# Tuning a nanobody against citrate lyase acyl carrier protein

The target is a citrate lyase acyl carrier protein from Spirochaetota, possibly just one domain of it, and the binder is a 116-residue nanobody. All structures and binding effects here are computed, not measured.

Target: MEFIKSEAGSLESSDCLVSVEPSENFILEIVSTVDKQFHELIINDIKSTIEKFKNQHGISELPLKVKIEDRGALSFALKARVMTALSRSIKR

Starting nanobody: EVKLVESGGGLVQPGGSLRLSCAASGSIFNIALMGWYRQTPGKQRDLVADILSGGNTDYGDSVKGRFTISRDNTKNTVYLQMNSLKPEDTAVYYCYGIDEDGDEYWGQGTQVTVSS

Co-folded model of the target and the binder:
Amino acid sequence: MEFIKSEAGSLESSDCLVSVEPSENFILEIVSTVDKQFHELIINDIKSTIEKFKNQHGISELPLKVKIEDRGALSFALKARVMTALSRSIKR
Amino acid sequence: EVKLVESGGGLVQPGGSLRLSCAASGSIFNIALMGWYRQTPGKQRDLVADILSGGNTDYGDSVKGRFTISRDNTKNTVYLQMNSLKPEDTAVYYCYGIDEDGDEYWGQGTQVTVSS
Repeated sequence: MEFIKSEAGSLESSDCLVSVEPSENFILEIVSTVDKQFHELIINDIKSTIEKFKNQHGISELPLKVKIEDRGALSFALKARVMTALSRSIKR
Repeated sequence: EVKLVESGGGLVQPGGSLRLSCAASGSIFNIALMGWYRQTPGKQRDLVADILSGGNTDYGDSVKGRFTISRDNTKNTVYLQMNSLKPEDTAVYYCYGIDEDGDEYWGQGTQVTVSS
């Protein structure tokens, strides 16, 4: 399975921008404007979405860098943007 | 299971307009993201536009300013108003959705042809 650069979302309030690019190893980078006490929840939402994507496509090692620039997205929005960017990264 | 059904495709002259609709039906109705992708033969599917249930939108660069996405959450329906259509907009347009669990759904596609 081949991958390409992709993006999803925006840097507007209550949204996030997810950027994906091919990489030798999996790299996850998260930058959020919300209080640190919510960062564990954000990280868990992102990781669970990435695992869902991997399981859906039978991928054990994800050769991607995933960057999330969060501006206070709710859980459903965060998950939707991450899944969208990952889905768009698949070369079809 | 969620089913996405597109309508509104067809043949139109350059500079014309079309409005696409996509309705989500089935046992689930909390669709976090709805939107549209398009594909021409031999090319990657490209984002046209999507919209979160909260109203935040994302547009492909080639359609910004010409296309407008909207949704009716009470009908689980997304609309794409396509204005100032160009031959380059000719493609199969697919409805796309992501539920709150992150599961993806695709419609079967509707053909839009922009030609003299």

Positions are numbered sequentially along each chain, without an antibody numbering scheme.

The starting design lies along the target helix that carries F76, A80, M83, T84 and R88. All three binding loops (CDRs) touch it. CDR2 also reaches target G9 and D15, and CDR3 reaches target K52 and Q56 on another helix. The framework takes part too, with binder Y37 and L47 resting against target R88.

Each new design is made from the best so far, called the working design, and compared with it.

## The loops around the helix

What happens with A to I at position 32? This CDR1 alanine rests against target F76.

Prediction: The complex is strongly destabilized, and alanine stays. No reliable binding pose emerges, so the contacts cannot tell us why.

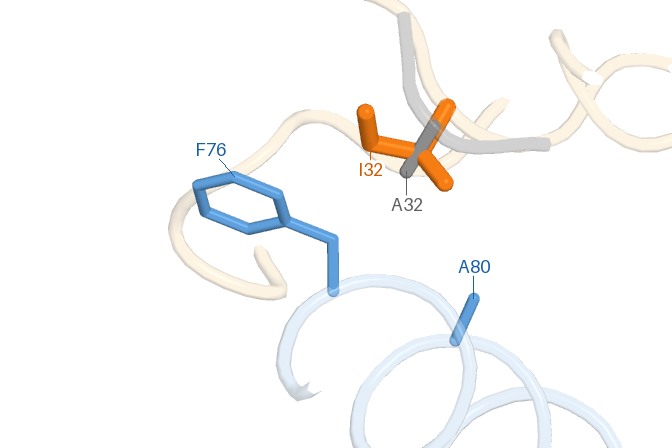
A to I at position 32 near target F76 and A80, with the old side chain gray, the new one orange and target residues blue. The close-ups each come from a single predicted structure, whose polar contacts are dashed; only those that persist from model to model count as bonds in the text.

How does D to Y at position 101 fare? The CDR3 aspartate hydrogen-bonds to target K52 through its backbone.

Prediction: Tyrosine destabilizes the complex and is dropped. The backbone bond survives, and the ring finds no partner. Its bulk may simply suit this part of the loop poorly.

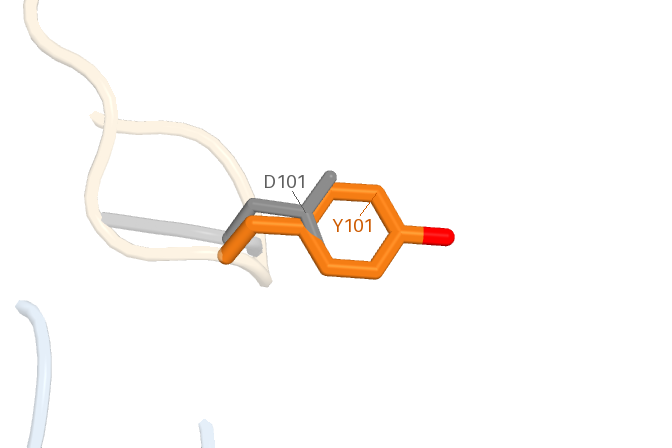
D to Y at position 101, with no target residue close enough to draw.

What about D to N at position 58? This CDR2 aspartate sits against target G9 and hydrogen-bonds to its backbone.

Prediction: The complex is less stable, so aspartate remains. Asparagine still touches G9 but loses the hydrogen bond. The two side chains are similar in shape, which suggests that the charged carboxylate is the better acceptor here.

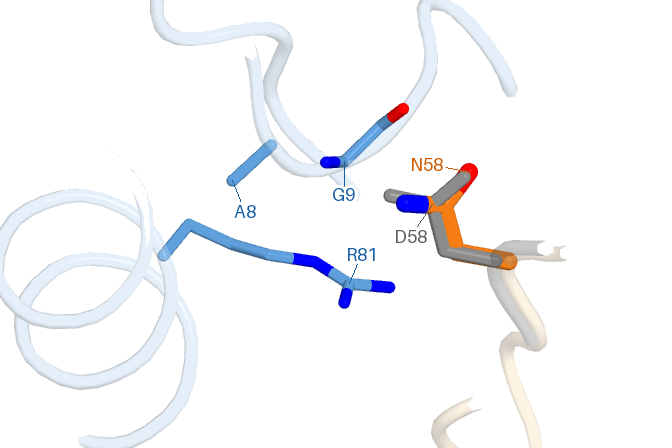
D to N at position 58, beside target A8, G9 and R81.

What comes of combining S to T at position 53, E to D at position 100 and D to T at position 101? Binder S53 grazes target F76, E100 leans on that ring, and D101 has its backbone bond to target K52.

Prediction: Together they destabilize the complex severely, and none is kept. T53 now packs against F76 and T101 retains the backbone bond, while the shorter D100 only brushes target F76 and K79. That lost reach could contribute, but the three effects cannot be separated.

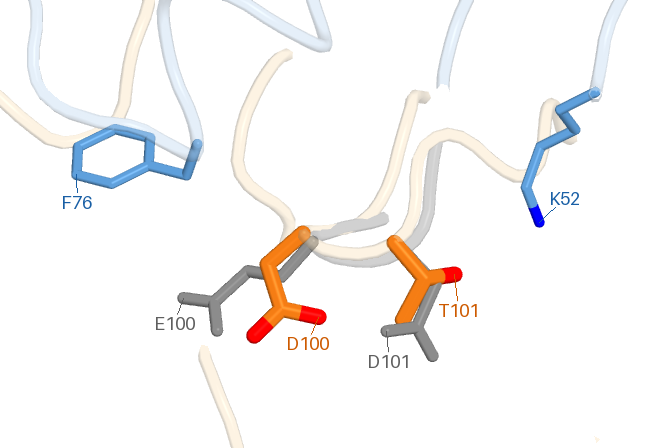
E to D at position 100 and D to T at position 101, with target K52 and F76.

Does I to L at position 98 make a difference? The CDR3 isoleucine lies against target A80, M83 and T84.

Prediction: Leucine stabilizes the complex and enters the working design. It keeps A80 and M83, while binder Y96 takes over the contact with T84. Binder G102 gains a backbone hydrogen bond to target Q56, and binder E104 leaves M83. Leucine branches farther from the backbone than isoleucine does, which may let the loop settle more comfortably.

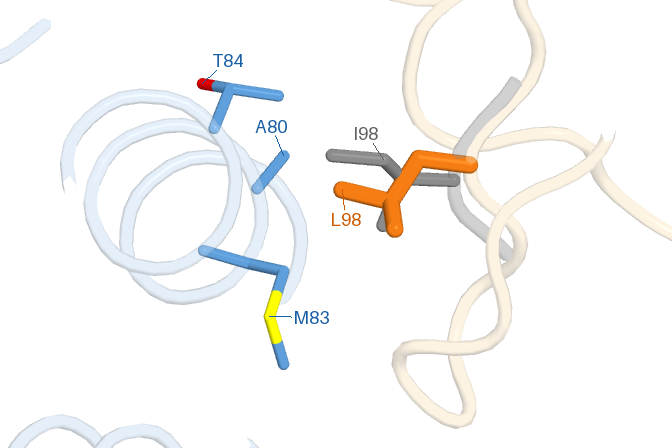
I to L at position 98, facing target A80, M83 and T84.

## CDR1 and CDR2, from target F76 to D15

What if I to F at position 31, A to I at position 32 and S to Y at position 53 come together? Binder I31 has no lasting target contact, A32 rests on target F76, and S53 just reaches that ring.

Prediction: The trio stabilizes the complex, and all three are carried forward. I32 touches target F76 and A80, Y53 packs against F76, and binder E100 comes away from it. F31 makes no lasting contact. Fuller cover of the hydrophobic ring is a possible reason, though no single mutation can take the credit. I32 was very costly on its own in the starting design, so its surroundings seem to matter.

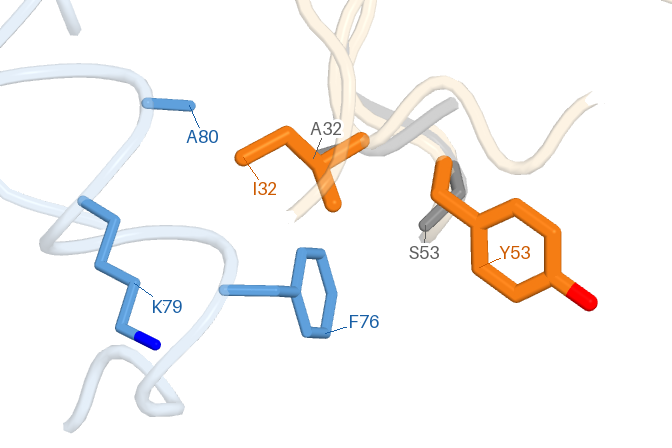
A to I at position 32 and S to Y at position 53, around target F76, K79 and A80.

How does the interface respond to L to F at position 52? This CDR2 leucine nestles against target A77 and R81.

Prediction: Stability falls sharply, and leucine stays. The pose shifts, putting F52 against target A80 and R81. Binder I32 and L98 pick up target M83 and S87 respectively, and binder D101 forms a salt bridge with target K52. However, binder L33 loses target A80, and framework Q44 and L47 lose their respective holds on target I90 and R88. The rigid ring probably cannot fit without displacing the nanobody.

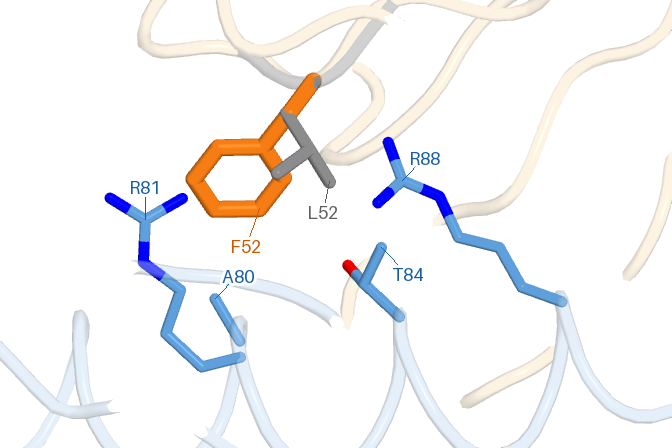
L to F at position 52 with target A80, R81, T84 and R88, the old binder laid onto the new pose.

What does N to G at position 56 do? The CDR2 asparagine lies against target D15.

Prediction: The mutation destabilizes the complex and is set aside. Glycine loses D15 and only skims target R81, although binder Q44 gains contacts with target K91 and R92. Removing the side chain likely leaves this polar edge less well covered, and may loosen the loop.

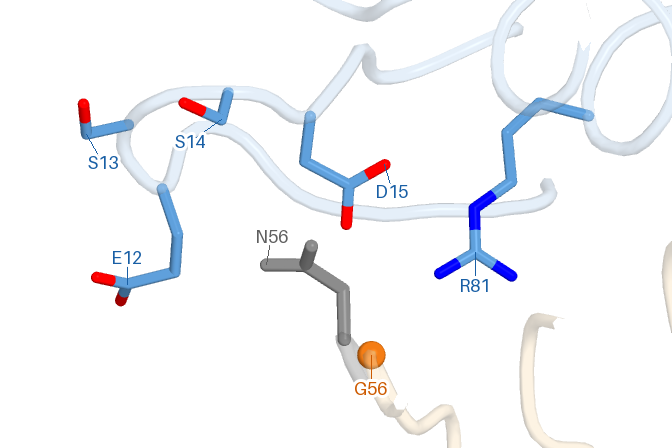
N to G at position 56, near target E12, S13, S14, D15 and R81.

## CDR3 at target M83 and K52

What follows from L to H at position 98? The leucine covers target A80 and M83.

Prediction: Histidine causes a large loss of stability and is not adopted. There is no trustworthy pose to inspect, but a polar ring is plausibly a poor match for these nonpolar side chains.

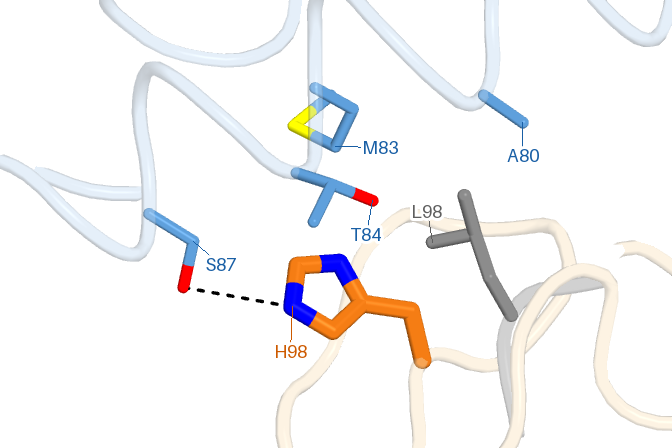
L to H at position 98, with target A80, M83, T84 and S87.

And D to S at position 101? The aspartate's link to target K52 still runs through its backbone.

Prediction: Stability is essentially unchanged, and the working design keeps aspartate. Serine makes the same backbone bond. The negative charge appears dispensable, even though tyrosine was unfavorable here.

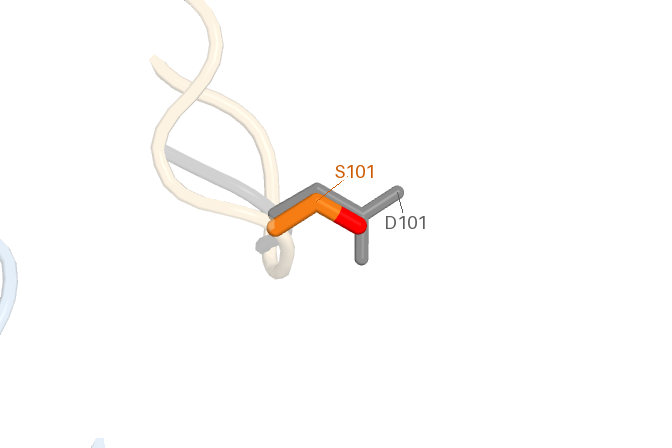
D to S at position 101, with no target residue near enough to show.

## The loop contacts with target F76 and A80

What is the joint effect of I to V at position 32, L to R at position 33 and N to H at position 56? Binder I32 touches target F76 and A80, L33 touches target A80 and T84, and N56 touches target D15.

Prediction: This combination greatly destabilizes the complex and is discarded. No dependable pose results. Placing a charged arginine against A80 is a reasonable suspect, but none of these mutations is tested alone.

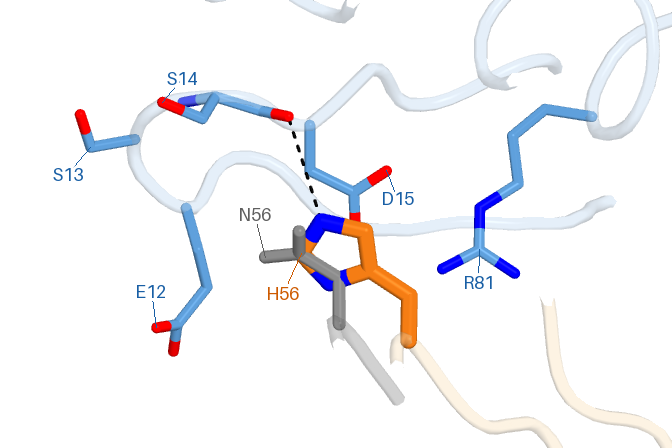
N to H at position 56, beside target E12, S13, S14, D15 and R81.

What happens on reverting I to A at position 32? The isoleucine spans target F76 and A80.

Prediction: The complex is about as stable as before, and I32 stays. Alanine makes only glancing contact with both residues, and binder D58 loses a salt bridge to target R88. Isoleucine's extra packing therefore seems unnecessary in this setting.

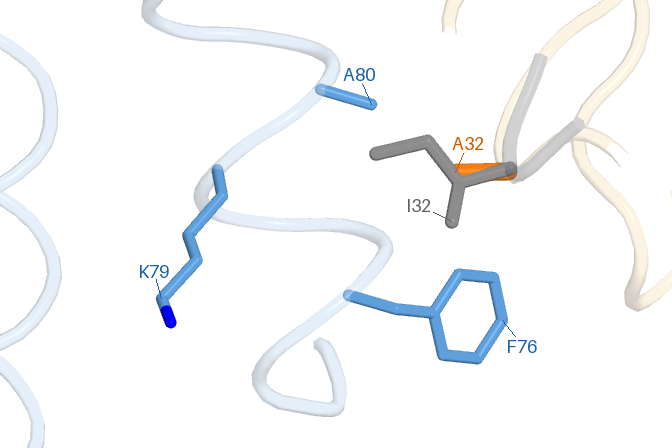
I to A at position 32, with target F76, K79 and A80.

Does Y to L at position 53 matter? The tyrosine rests against target F76.

Prediction: Leucine leaves stability much the same, so tyrosine is retained. L53 packs against F76 too, suggesting that the contact does not require a second aromatic ring.

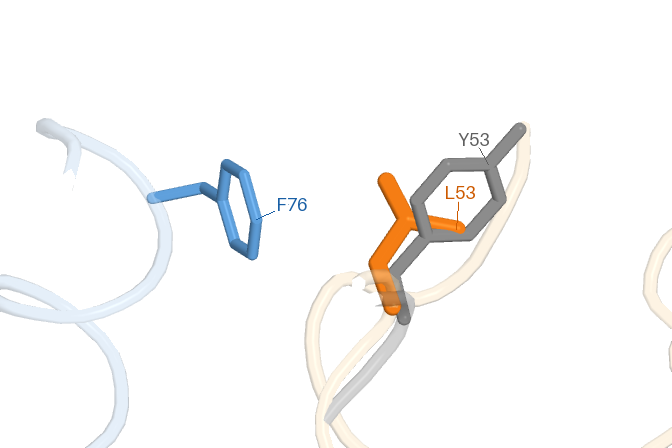
Y to L at position 53, next to target F76.

How about L to Y at position 98? In the working design, this CDR3 leucine still sits on target A80 and M83.

Prediction: The complex is heavily destabilized, and leucine holds its place. As with histidine, no credible pose is found. The site probably suits a compact aliphatic side chain better than a flat ring bearing polar atoms.

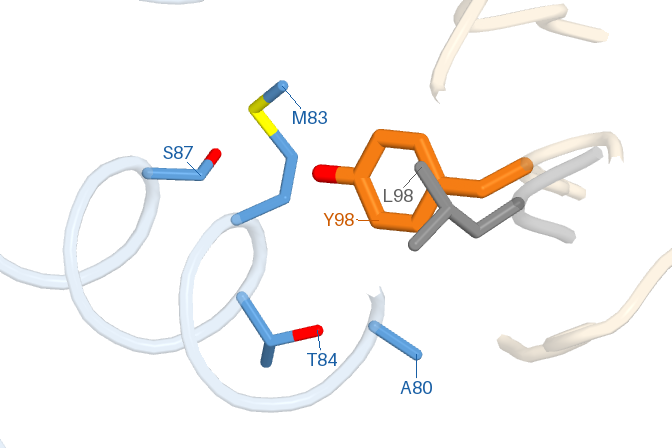
L to Y at position 98, facing target A80, M83, T84 and S87.

## Between and beside the target's helices

What does G to L at position 102 bring? This CDR3 glycine has only its backbone hydrogen bond to target Q56.

Prediction: The complex is stabilized, and L102 joins the working design. The backbone bond persists, and the new side chain packs against target T49, K52, K79 and M83. It likely fills vacant space between the two helices. Lysines can suit such a neighbor because their charged tips sit on long hydrocarbon stems.

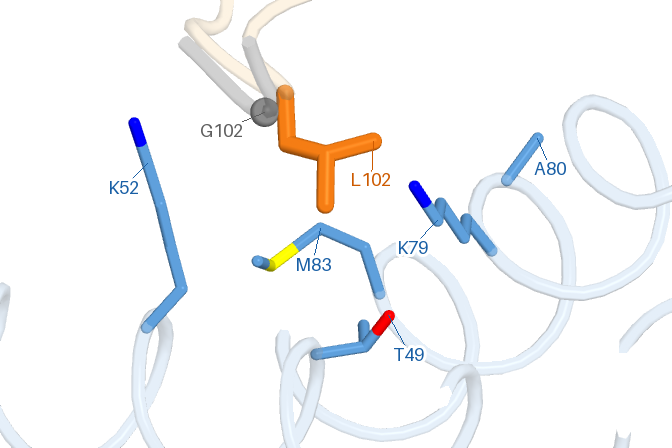
G to L at position 102, among target T49, K52, K79, A80 and M83.

What comes of reverting Y to S at position 53? The tyrosine's partner is still target F76.

Prediction: There is no appreciable change in stability, and Y53 remains. Serine hardly reaches F76, while binder Q44 gains a hydrogen bond to the backbone of target R92. Positions 32 and 53 can each be reverted singly at little cost, so the contacts leave the earlier trio's gain unexplained.

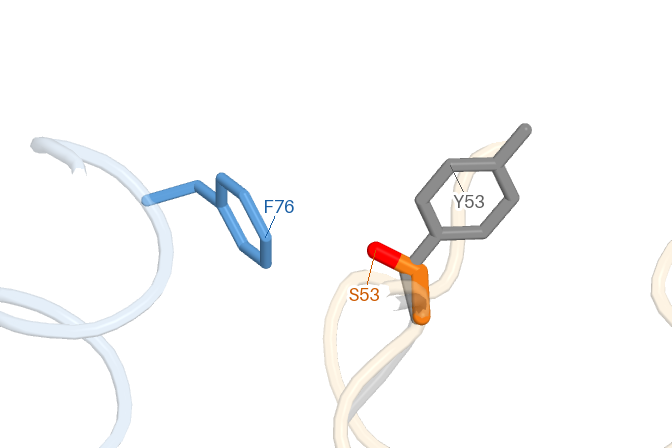
Y to S at position 53, beside target F76.

What is the effect of Y to F at position 96? This CDR3 tyrosine touches target T84.

Prediction: Stability holds roughly level, and the working design keeps tyrosine. Phenylalanine has no lasting target contact, and binder Q44 again gains a bond to the backbone of target R92. The hydroxyl and the T84 contact appear to add little.

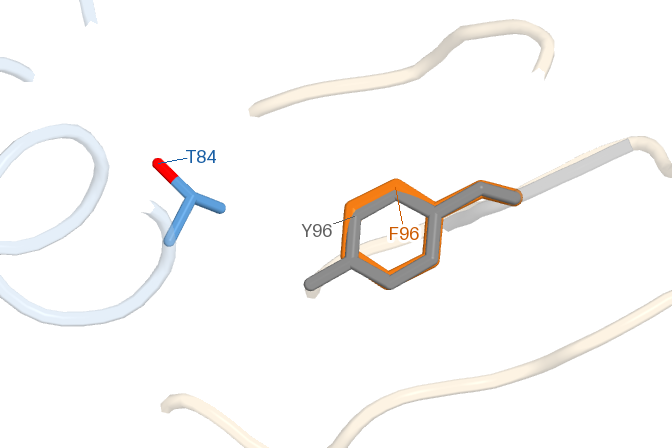
Y to F at position 96, near target T84.

## What this target wants

The best design carries F31, I32, Y53, L98 and L102. It has a confidently modelled interface and is predicted to form a much more stable complex than the starting nanobody.

Final nanobody: EVKLVESGGGLVQPGGSLRLSCAASGSIFNFILMGWYRQTPGKQRDLVADILYGGNTDYGDSVKGRFTISRDNTKNTVYLQMNSLKPEDTAVYYCYGLDEDLDEYWGQGTQVTVSS

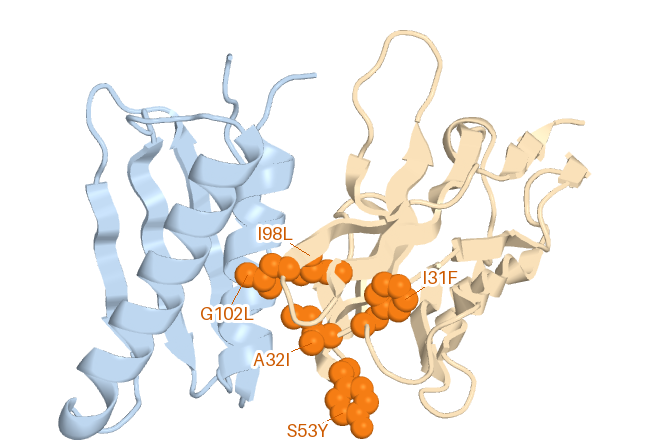
The whole final complex, with the target pale blue, the binder pale orange and side chains that differ from the start as orange spheres.

The predictions favor well-fitted aliphatic side chains along the target's helical face. The clearest cases are binder L98 on target A80 and M83, binder L102 between the helices, and binder L52 against target F76, A77 and R81. Binder L33 extends this packing over target A80 and T84.

Around that core, they favor aspartate at binder position 58, which bonds to target G9 and R88, and asparagine at 56, beside target S13 and D15. Binder D50 forms salt bridges with target R81 and R88, binder D103 pairs with target K52, and framework Y37 and L47 flank R88. These four persist in the modelled interface but are never mutated.

There is more latitude at binder position 53 (tyrosine, leucine or serine), 96 (tyrosine or phenylalanine) and 101 (aspartate or serine). Position 32 accepts alanine, and isoleucine only in some settings.

The predictions argue against phenylalanine at binder position 52, histidine or tyrosine at 98, tyrosine at 101, asparagine at 58 and glycine at 56. They favor adding bulk where there is room for it, as at 102, and keeping rings out of the places where leucine already fits.